A tryptophan lay on one of the target's strands, with a small binder's hydrophobic side chains gathered around it. That target was a DUF4412 domain-containing protein from Bacteroidales, and the binder was a 65-residue miniprotein.

Here was the target: MQLSKHIFTLLLALLLIQGASAQIPYTEIYPGIRISIDKEKLDVSRYRYKYKGSILDYSETMPDGTLLQIKSYGKTSTIEVFEKPPLPAIHIIYKEFYANGDLKQKGVFLPLQFKVGKWIECSQSGSCTITDHEEGRNTYGYNDILEYLELEKMYGNTDGNAYECSFWYTPESYTWGVRINKDGNQYKMFEFDSKGRDEVREYDLTSKASAVPIVGTFEQEEE

And here was the starting binder: DFEVIRVENTLFAFVPASYSEAQVERLLRELAREFGGDGVLRIDVHKINDDYGEQYFAELEWKKR

Modelled complex:
């Protein structure tokens, strides 16, 4: 009994040491999906015959419903991979590879190309760094906003409507902004501060009194 | 090149960072006058990163009659 206790204690210590060394950075995306943010290699030979001249523009739907889009604009250019999970997910897993298939960068976008969570960036020599895009943002974050949108039935395709959102963050005020289109039209805008749903400001963009977007170029004679 | 949205007595603007803060503020003040605004209560201009890279996000609110 006493000898088996010492062996058990030593095995637990070894497991704890190995557990700590096995940690892989990840980006979490609502509803709790974890995307590993580590090195990865693209098997470029799988796409060799999909090129039209020097251009690669290839798509397929994976068995799990993920839309895979692969693009490259030259034989020595980088190769971009967009993994779009099936609805109701609205995020895109983005991967860029050097022409030899070594990873250049990887991370998660929210629409349209708003970086969230951890991203990895690697040099051509293989030296990598991790950037945490949530650093300096408030504690009510992008996953809380995605949950809010689902609860409000504005998440992906809901009840026969397509919702498209775009995000921004204002560091000076610790405020998230979200703009939403419904079926291609302006619909709503939200501002979330540090407490999120308790202090959300909502703006209705569908009323006649709401501004039609004013698109223009600032007239300049000198800067 | 820029986008302005009006909700009642408030303007929101998304302006490329190639413009200056002064240009953004002038744009909003001129638009507020065109919408009949009488007296600016608040104007805030901030740099943000969004779907299109680095931009200004700005707000202007005027007095409601």
């Amino acid at each position: 009994m006493q000898l088996s206790k010492h062996i058990f204690t030593l095995l637990l210590a070894l497991l704890l040491i190995q557990g700590a060394s096995a940690q892989i950075p990840y980006t979490e995306i609502y509803p709790g999906i974890r995307i590993s943010i580590d090195k990865e290699k693209l098997d470029v030979s799988r796409y060799r015959y999909k090129y039209k001249g020097s251009i690669l523009d290839y798509s397929e739907t994976m068995p799990d419903g993920t839309l895979l889009q692969i693009k490259s604009y030259g034989k020595t250019s980088t190769i971009e991979v967009f993994e779009k999970p099936p609805l109701p997910a609205i995020h895109i897993i983005y991967k860029e590879f050097y022409a030899n298939g070594d990873l250049k960068q990887k991370g998660v976008f929210l629409p349209l190309q708003f970086k969230v969570g951890k991203w990895i960036e690697c040099s051509q020599s293989g030296s990598c760094t991790i950037t945490d895009h949530e650093e300096g943002r408030n504690t009510y974050g992008y996953n809380d906003i995605l949950e809010y949108l689902e609860l409000e039935k504005m998440y992906g395709n809901t009840d026969g409507n397509a919702y498209e959102c775009s995000f921004w963050y204002t560091p000076e005020s610790y405020t998230w902004g979200v703009r939403i289109n419904k079926d291609g039209n302006q619909y709503k805008m939200f501002e979330f501060d540090s407490k999120g749903r308790d202090e959300v400001r909502e703006y209705d963009l569908t009323s006649k009194a709401s501004a039609v977007p004013i698109v223009g170029t600032f007239e300049q004679e000198e800067e | 090149d820029f986008e302005v949205i009006r909700v009642e007595n408030t303007l929101f603007a998304f302006v490329p960072a190639s413009y200056s803060e002064a240009q953004v503020e002038r744009l909003l003040r001129e638009l507020a006058r065109e919408f009949g605004g009488d007296g600016v209560l608040r104007i805030d201009v901030h740099k943000i990163n969004d779907d299109y890279g680095e931009q200004y996000f700005a707000e202007l609110e005027w007095k409601k009659r």

The structures and binding effects I'll describe, however plausible, were computed rather than measured.

The tryptophan was W168, and around it sat the binder's F14, I48 and F57. Elsewhere, the binder's first strand made backbone hydrogen bonds with target A211, I214 and G216. Throughout, residues numbered above 100 are the target's, and the rest are the binder's. A script made each variant from the best design so far, which I'll call the template.

We began with F2N+V4L+F12L. On the first strand, F2 lay along target G216, T217 and F218, and V4 paired its backbone with I214. On the second, F12 rested against M189 and Y203. Under these mutations, predicted binding was worse. The variant could not be placed reliably on the target. Losing two aromatic rings may have cost hydrophobic contact, but no single mutation could be blamed.

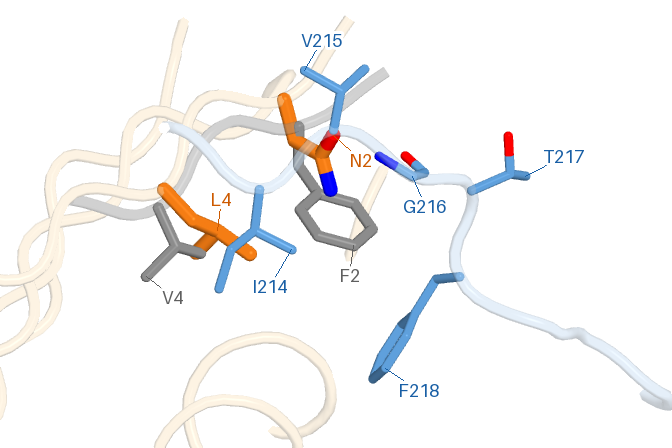
F2N and V4L, laid onto the template's pose beside target I214 to F218, with old side chains gray, new ones orange and target residues blue. Dashes in these pictures mark polar contacts in a single prediction; the text counts only contacts that most of the models share.

Next came F2I+F12W+F35A, which changed the same two phenylalanines and a third, on the helix, that leaned on target I214. If tested, it should come out behind the template. No dependable bound structure emerged, so I could only suspect lost contact at positions 2 and 35, or crowding at 12.

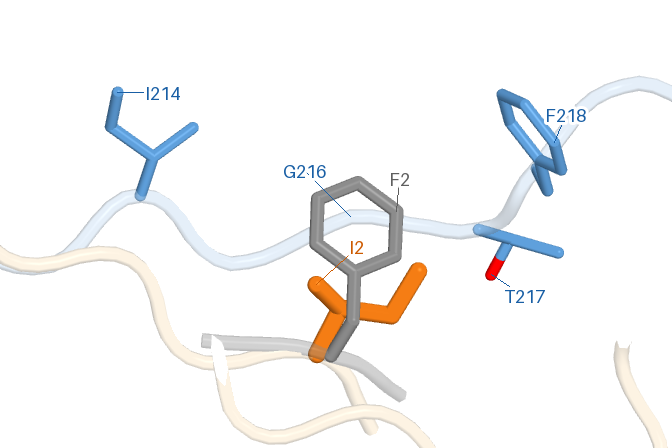
F2I, laid onto the template's pose near target I214, G216, T217 and F218.

F57K replaced the fourth-strand ring that met target W168. Put simply, it was predicted to make the binder stick less tightly. Its placement was uncertain, but a flexible, charged lysine was probably a poor substitute for a flat, nonpolar face against the tryptophan.

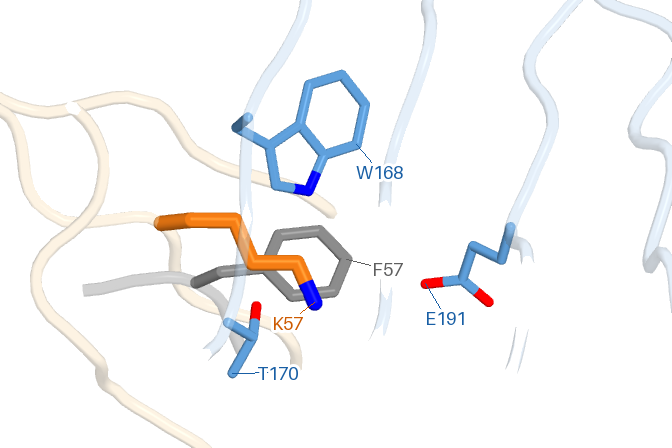
F57K with target W168, T170 and E191.

R6W+F57W enlarged that ring and also replaced R6, whose backbone bonded to target A211 from the first strand. I'd call this pair a predicted loser for binding. The modelling settled on no clear arrangement. Tryptophan may have been too bulky at either position.

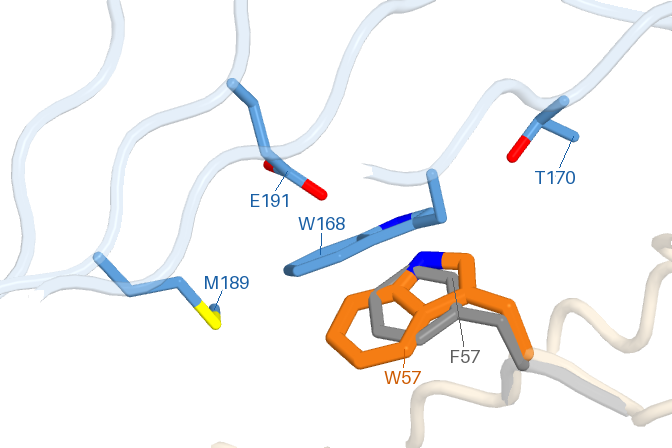
F57W, laid onto the template's pose by target W168, T170, M189 and E191.

V24W+L31Y moved to the helix, where V24 grazed target F218 and L31 rested on I214. With these mutations, computed binding was weaker. There was no trustworthy complex to inspect, though two larger rings might have been hard to fit between helix and target.

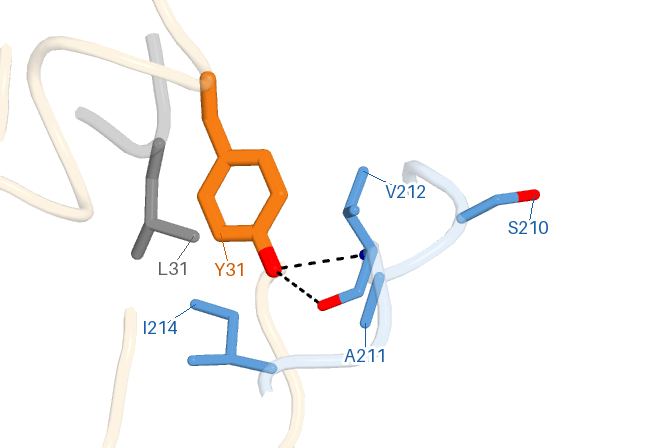
L31Y with target S210, A211, V212 and I214.

In D1L+E3Q+L31A, the terminal D1 had contacted target G216 and T217, first-strand E3 had formed a salt bridge with R179, and L31 had met I214. In a test, this variant would be expected to trail the template, still the starting design. Its position on the target was unresolved. Neutral glutamine could not have kept the salt bridge, which was one possible cost.

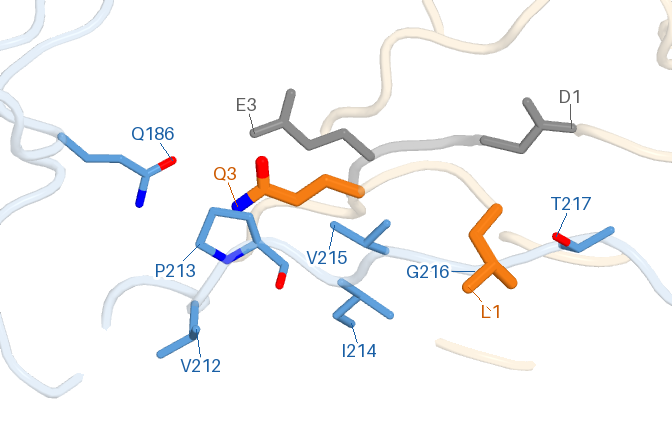
E3Q and D1L, laid onto the template's pose near target Q186 and V212 to T217.

Then came Y19W+N49E. Loop residue Y19 lay against target F218 and hydrogen-bonded to its backbone, while N49, on the third strand, only brushed F114, W168 and Y169. In short, the pair made the modelled binder stick more tightly, and it became the template. E49 formed a salt bridge with R137, paired its backbone with Y169, and nestled against Y169 and P171. W19 held no steady contact here, and L31 lost its contact with I214. The contacts pointed to the glutamate and its positive partner, although neither mutation was tried alone.

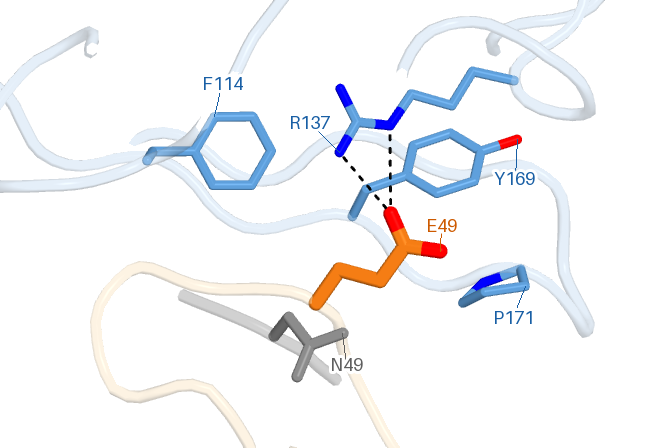
N49E with target F114, R137, Y169 and P171.

F2I+F57E replaced the ring beside target G216 and T217 and the ring against W168. I'd count it a loss for predicted binding. I2 touched F218 but lacked the backbone bond to G216. E57 still reached W168, but brought its negative charge close to target E191, and I48 slipped off Y169. New hydrogen bonds from binder S18 and Q23 to target Q220 and E221 apparently did not compensate for looser strand pairing and likely repulsion.

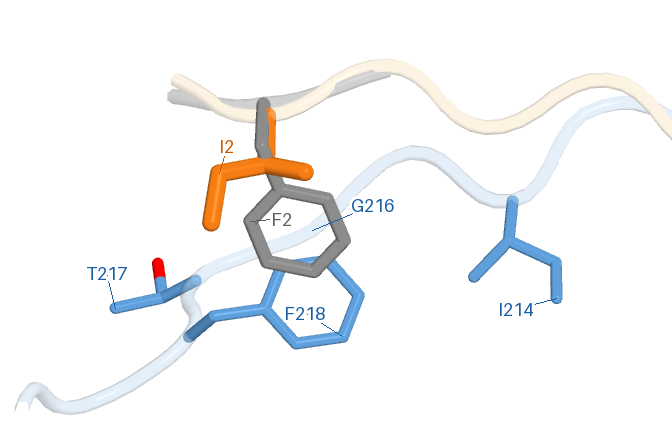
F2I with target I214, G216, T217 and F218.

D50T changed a loop aspartate that pressed against target W168. Under D50T, predicted binding was better, and the mutation joined the template. T50 only skimmed F114, F167 and W168, while its neighbor D51 gained contact with F114. The benefit may have come from taking a charge out of an aromatic patch, or from letting the loop settle differently.

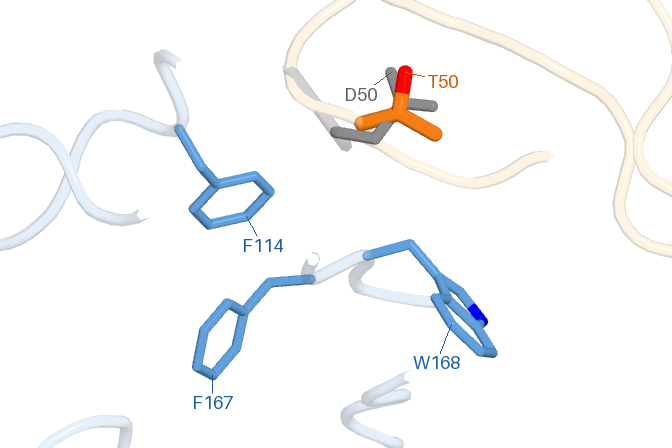
D50T with target F114, F167 and W168.

F12I changed only the second-strand residue lying on target M189 and Y203. If tested, it should come out far behind the template. I12 still touched both partners, and F57 gained contact with M189 and E191. However, binder R42 now sat near the like-charged target R201, and D51 lost a hydrogen bond to the L112 backbone. The local contacts did not explain so large a drop; perhaps a smaller, branched side chain made the whole sheet sit differently.

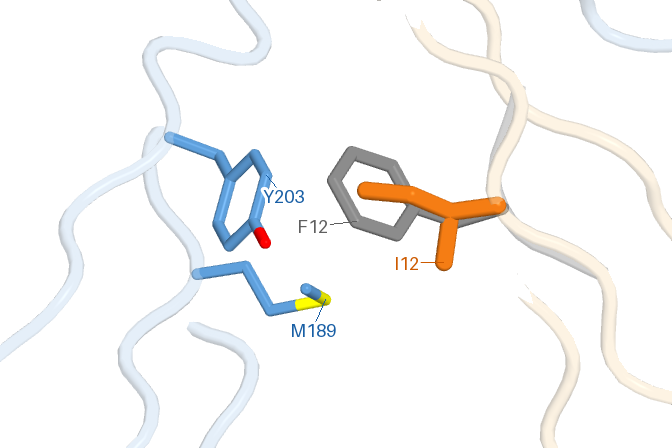
F12I with target M189 and Y203.

E3M+R6K returned to the first strand, where E3 paired with target R179 and touched P213 and V215, and R6 lay bonded against A211. Put simply, the binder was predicted to stick far less tightly. M3 made only glancing contact with R179 and I214, and binder I5 also came away from R179. K6 kept the backbone bond to A211 and added a hydrogen bond to the A209 backbone. I suspected the missing salt bridge, though the pair did not isolate it.

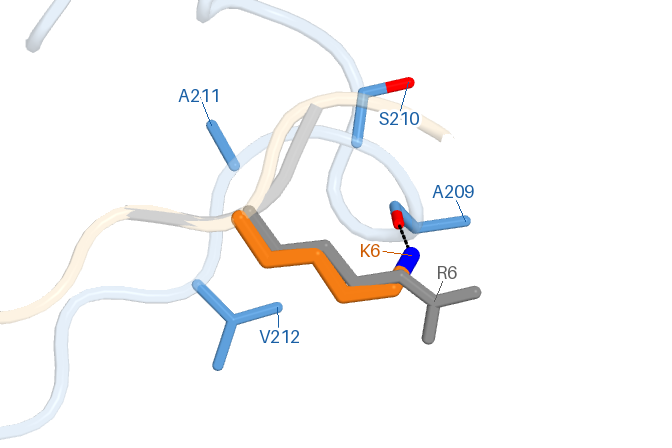
R6K with target A209, S210, A211 and V212.

F14Y+F35I+I48Y altered second-strand F14 beside target W168, helix residue F35 beside I214, and third-strand I48, which spanned W168, Y169 and T170. I'd call it a heavy loser for computed binding. No convincing complex was found. Added bulk and hydroxyl groups around W168 could have spoiled the fit, as could the smaller side chain at 35.

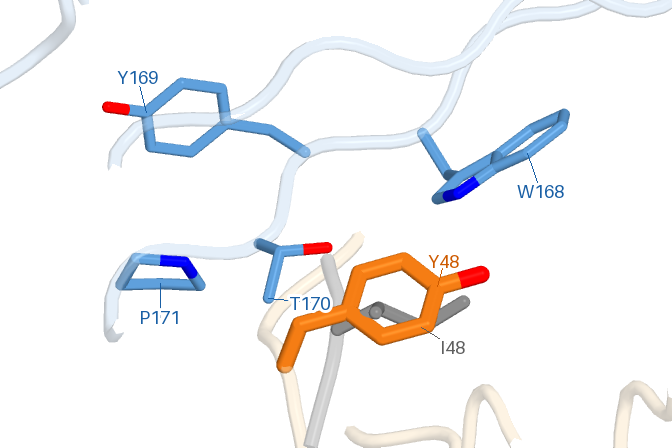
I48Y, laid onto the template's pose by target W168, Y169, T170 and P171.

E8L+T50F changed two loop residues with only faint contacts, E8 to target A209 and T50 to F114, F167 and W168. Under this pair, predicted binding was far worse. Without a reliable placement, the contacts offered no explanation. A phenyl ring may not have fitted at 50, or leucine may have disturbed the other loop.

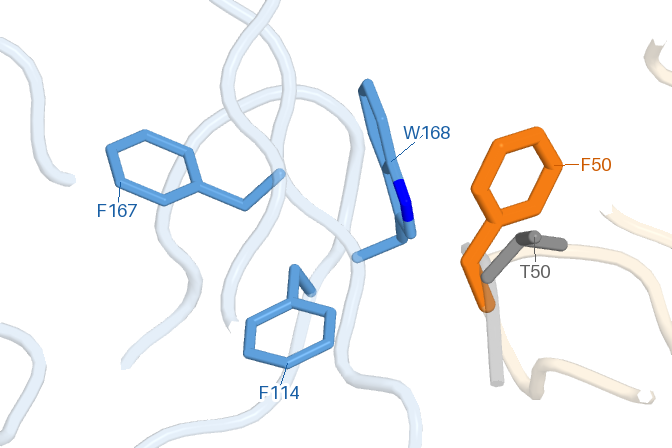
T50F with target F114, F167 and W168.

In F2Y+H46L+D51G, F2 had bonded to target G216 and touched F218. Third-strand H46 had met T170 and hydrogen-bonded to E172, and loop residue D51 had bonded to the L112 backbone while touching Q113 and F114. If tested, this variant should come out ahead, and all three mutations entered the template. Y2 lay against G216 without the backbone bond, and L46 against T170 and E172. G51 made little contact, but binder Y52 now rested on L112, while E49 stopped leaning on Y169. Glycine's flexibility may have let Y52 reach a hydrophobic partner, although the credit could not be divided.

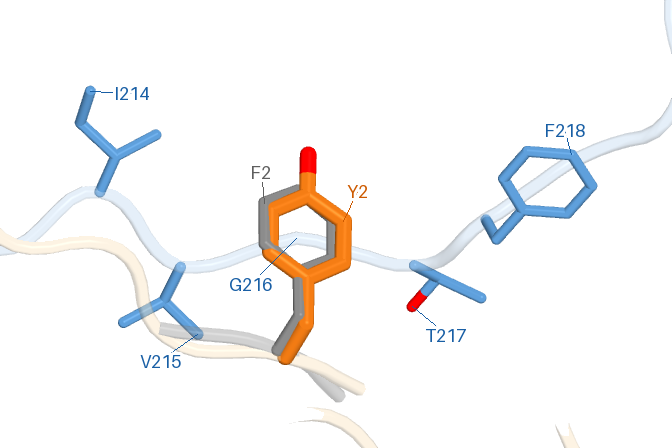
F2Y with target I214 to F218.

V4A+E49K+Y52Q changed the valine paired with target I214, the glutamate bridging to R137, and the tyrosine on L112. In plain terms, it loosened the binder's predicted grip. A4 lost the backbone bond and only brushed A211, V212 and P213. K49 kept its Y169 backbone bond and P171 contact but had no salt bridge, and Q52 traded hydrophobic contact for a hydrogen bond to the L112 backbone. Reversing a charge beside an arginine was one plausible cost among several.

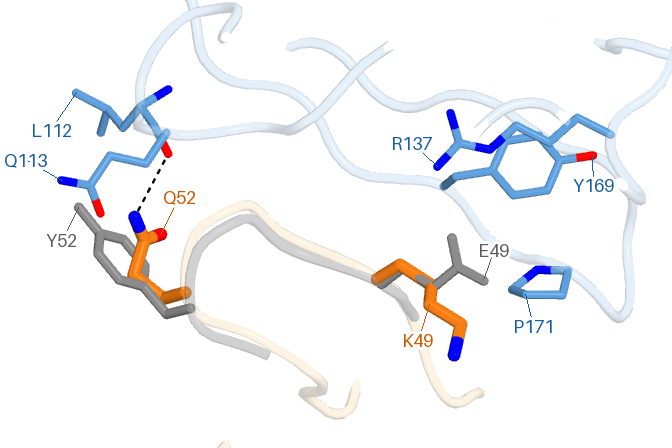
E49K and Y52Q with target L112, Q113, R137, Y169 and P171.

E8D+E30A shortened a loop glutamate that grazed target S210 and replaced a helix glutamate with no steady partner. I'd call it about neutral for predicted binding, and the template stayed. D8 skimmed A209 and S210, and A30 made no lasting contact, so presumably little changed at the interface.

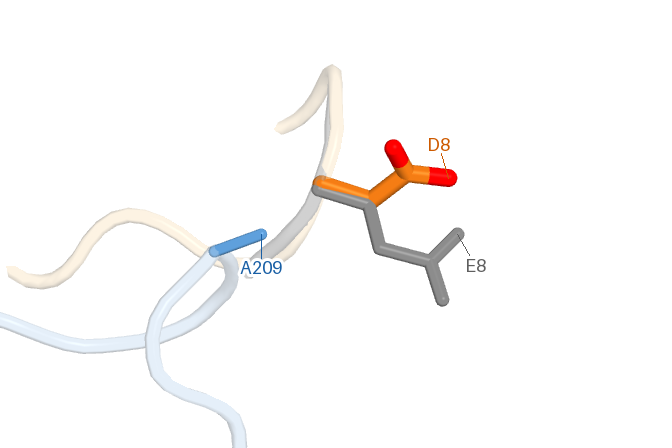
E8D with target A209.

L31A+E61R changed a helix residue and a fourth-strand residue, neither in steady contact with the target in this template. Under these mutations, computed binding was essentially unaffected, and neither was kept. The new side chains found no partners either, which probably explained why even a charge reversal was tolerated.

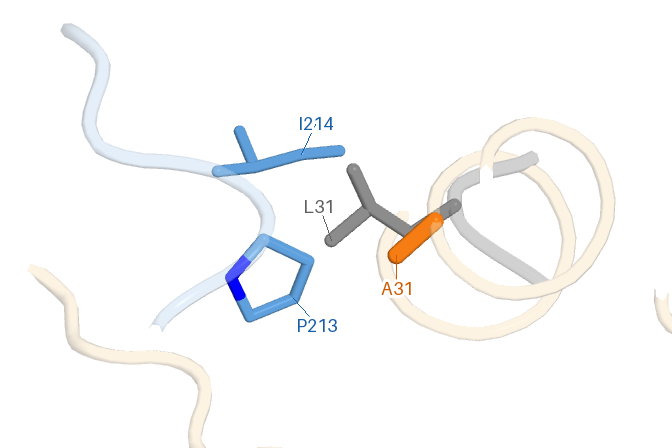
L31A with target P213 and I214.

E30A was also tried alone, removing that unpartnered helix glutamate. If tested, it should come out about level with the template, which was retained. A30 again had no stable contact, suggesting that this side chain contributed little.

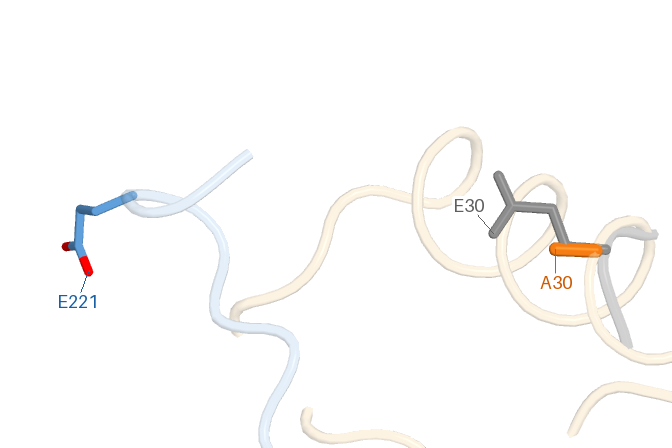
E30A with target E221.

The best design therefore carried F2Y+Y19W+H46L+N49E+D50T+D51G, and its predicted binding was far better than that of the start.

Its sequence was: DYEVIRVENTLFAFVPASWSEAQVERLLRELAREFGGDGVLRIDVLKIETGYGEQYFAELEWKKR

Its interface was modelled with confidence. In that complex, W19 and Q23 both lay against target F218, and binder R26 formed a salt bridge with E221.

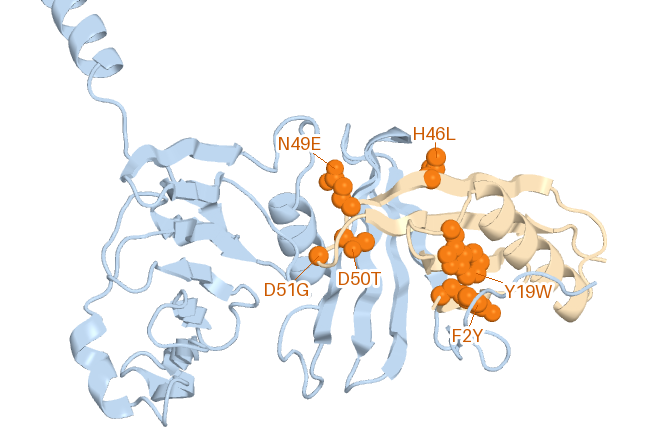
The whole final complex, with the target pale blue, the binder pale orange and side chains that differ from the start as orange spheres.

So what did this target want? The predictions favored a hydrophobic sheet face, with F14, I48 and F57 around target W168 and F12 against M189 and Y203. Single mutations supported phenylalanine at 12 and 57 most directly. They also supported threonine over aspartate at 50, beside the target's aromatic patch. On evidence from combined mutations, the predictions favored glutamates at 3 and 49 facing R179 and R137, valine at 4 and phenylalanine at 35 beside I214, an aromatic ring at 2, leucine at 46, and glycine at 51 next to a tyrosine reaching L112. Positions 30, 31 and 61 tolerated the late changes tried there. The predictions argued against charge at 57, against giving up the salt bridges at 3 and 49, and, more tentatively, against crowding larger rings around W168.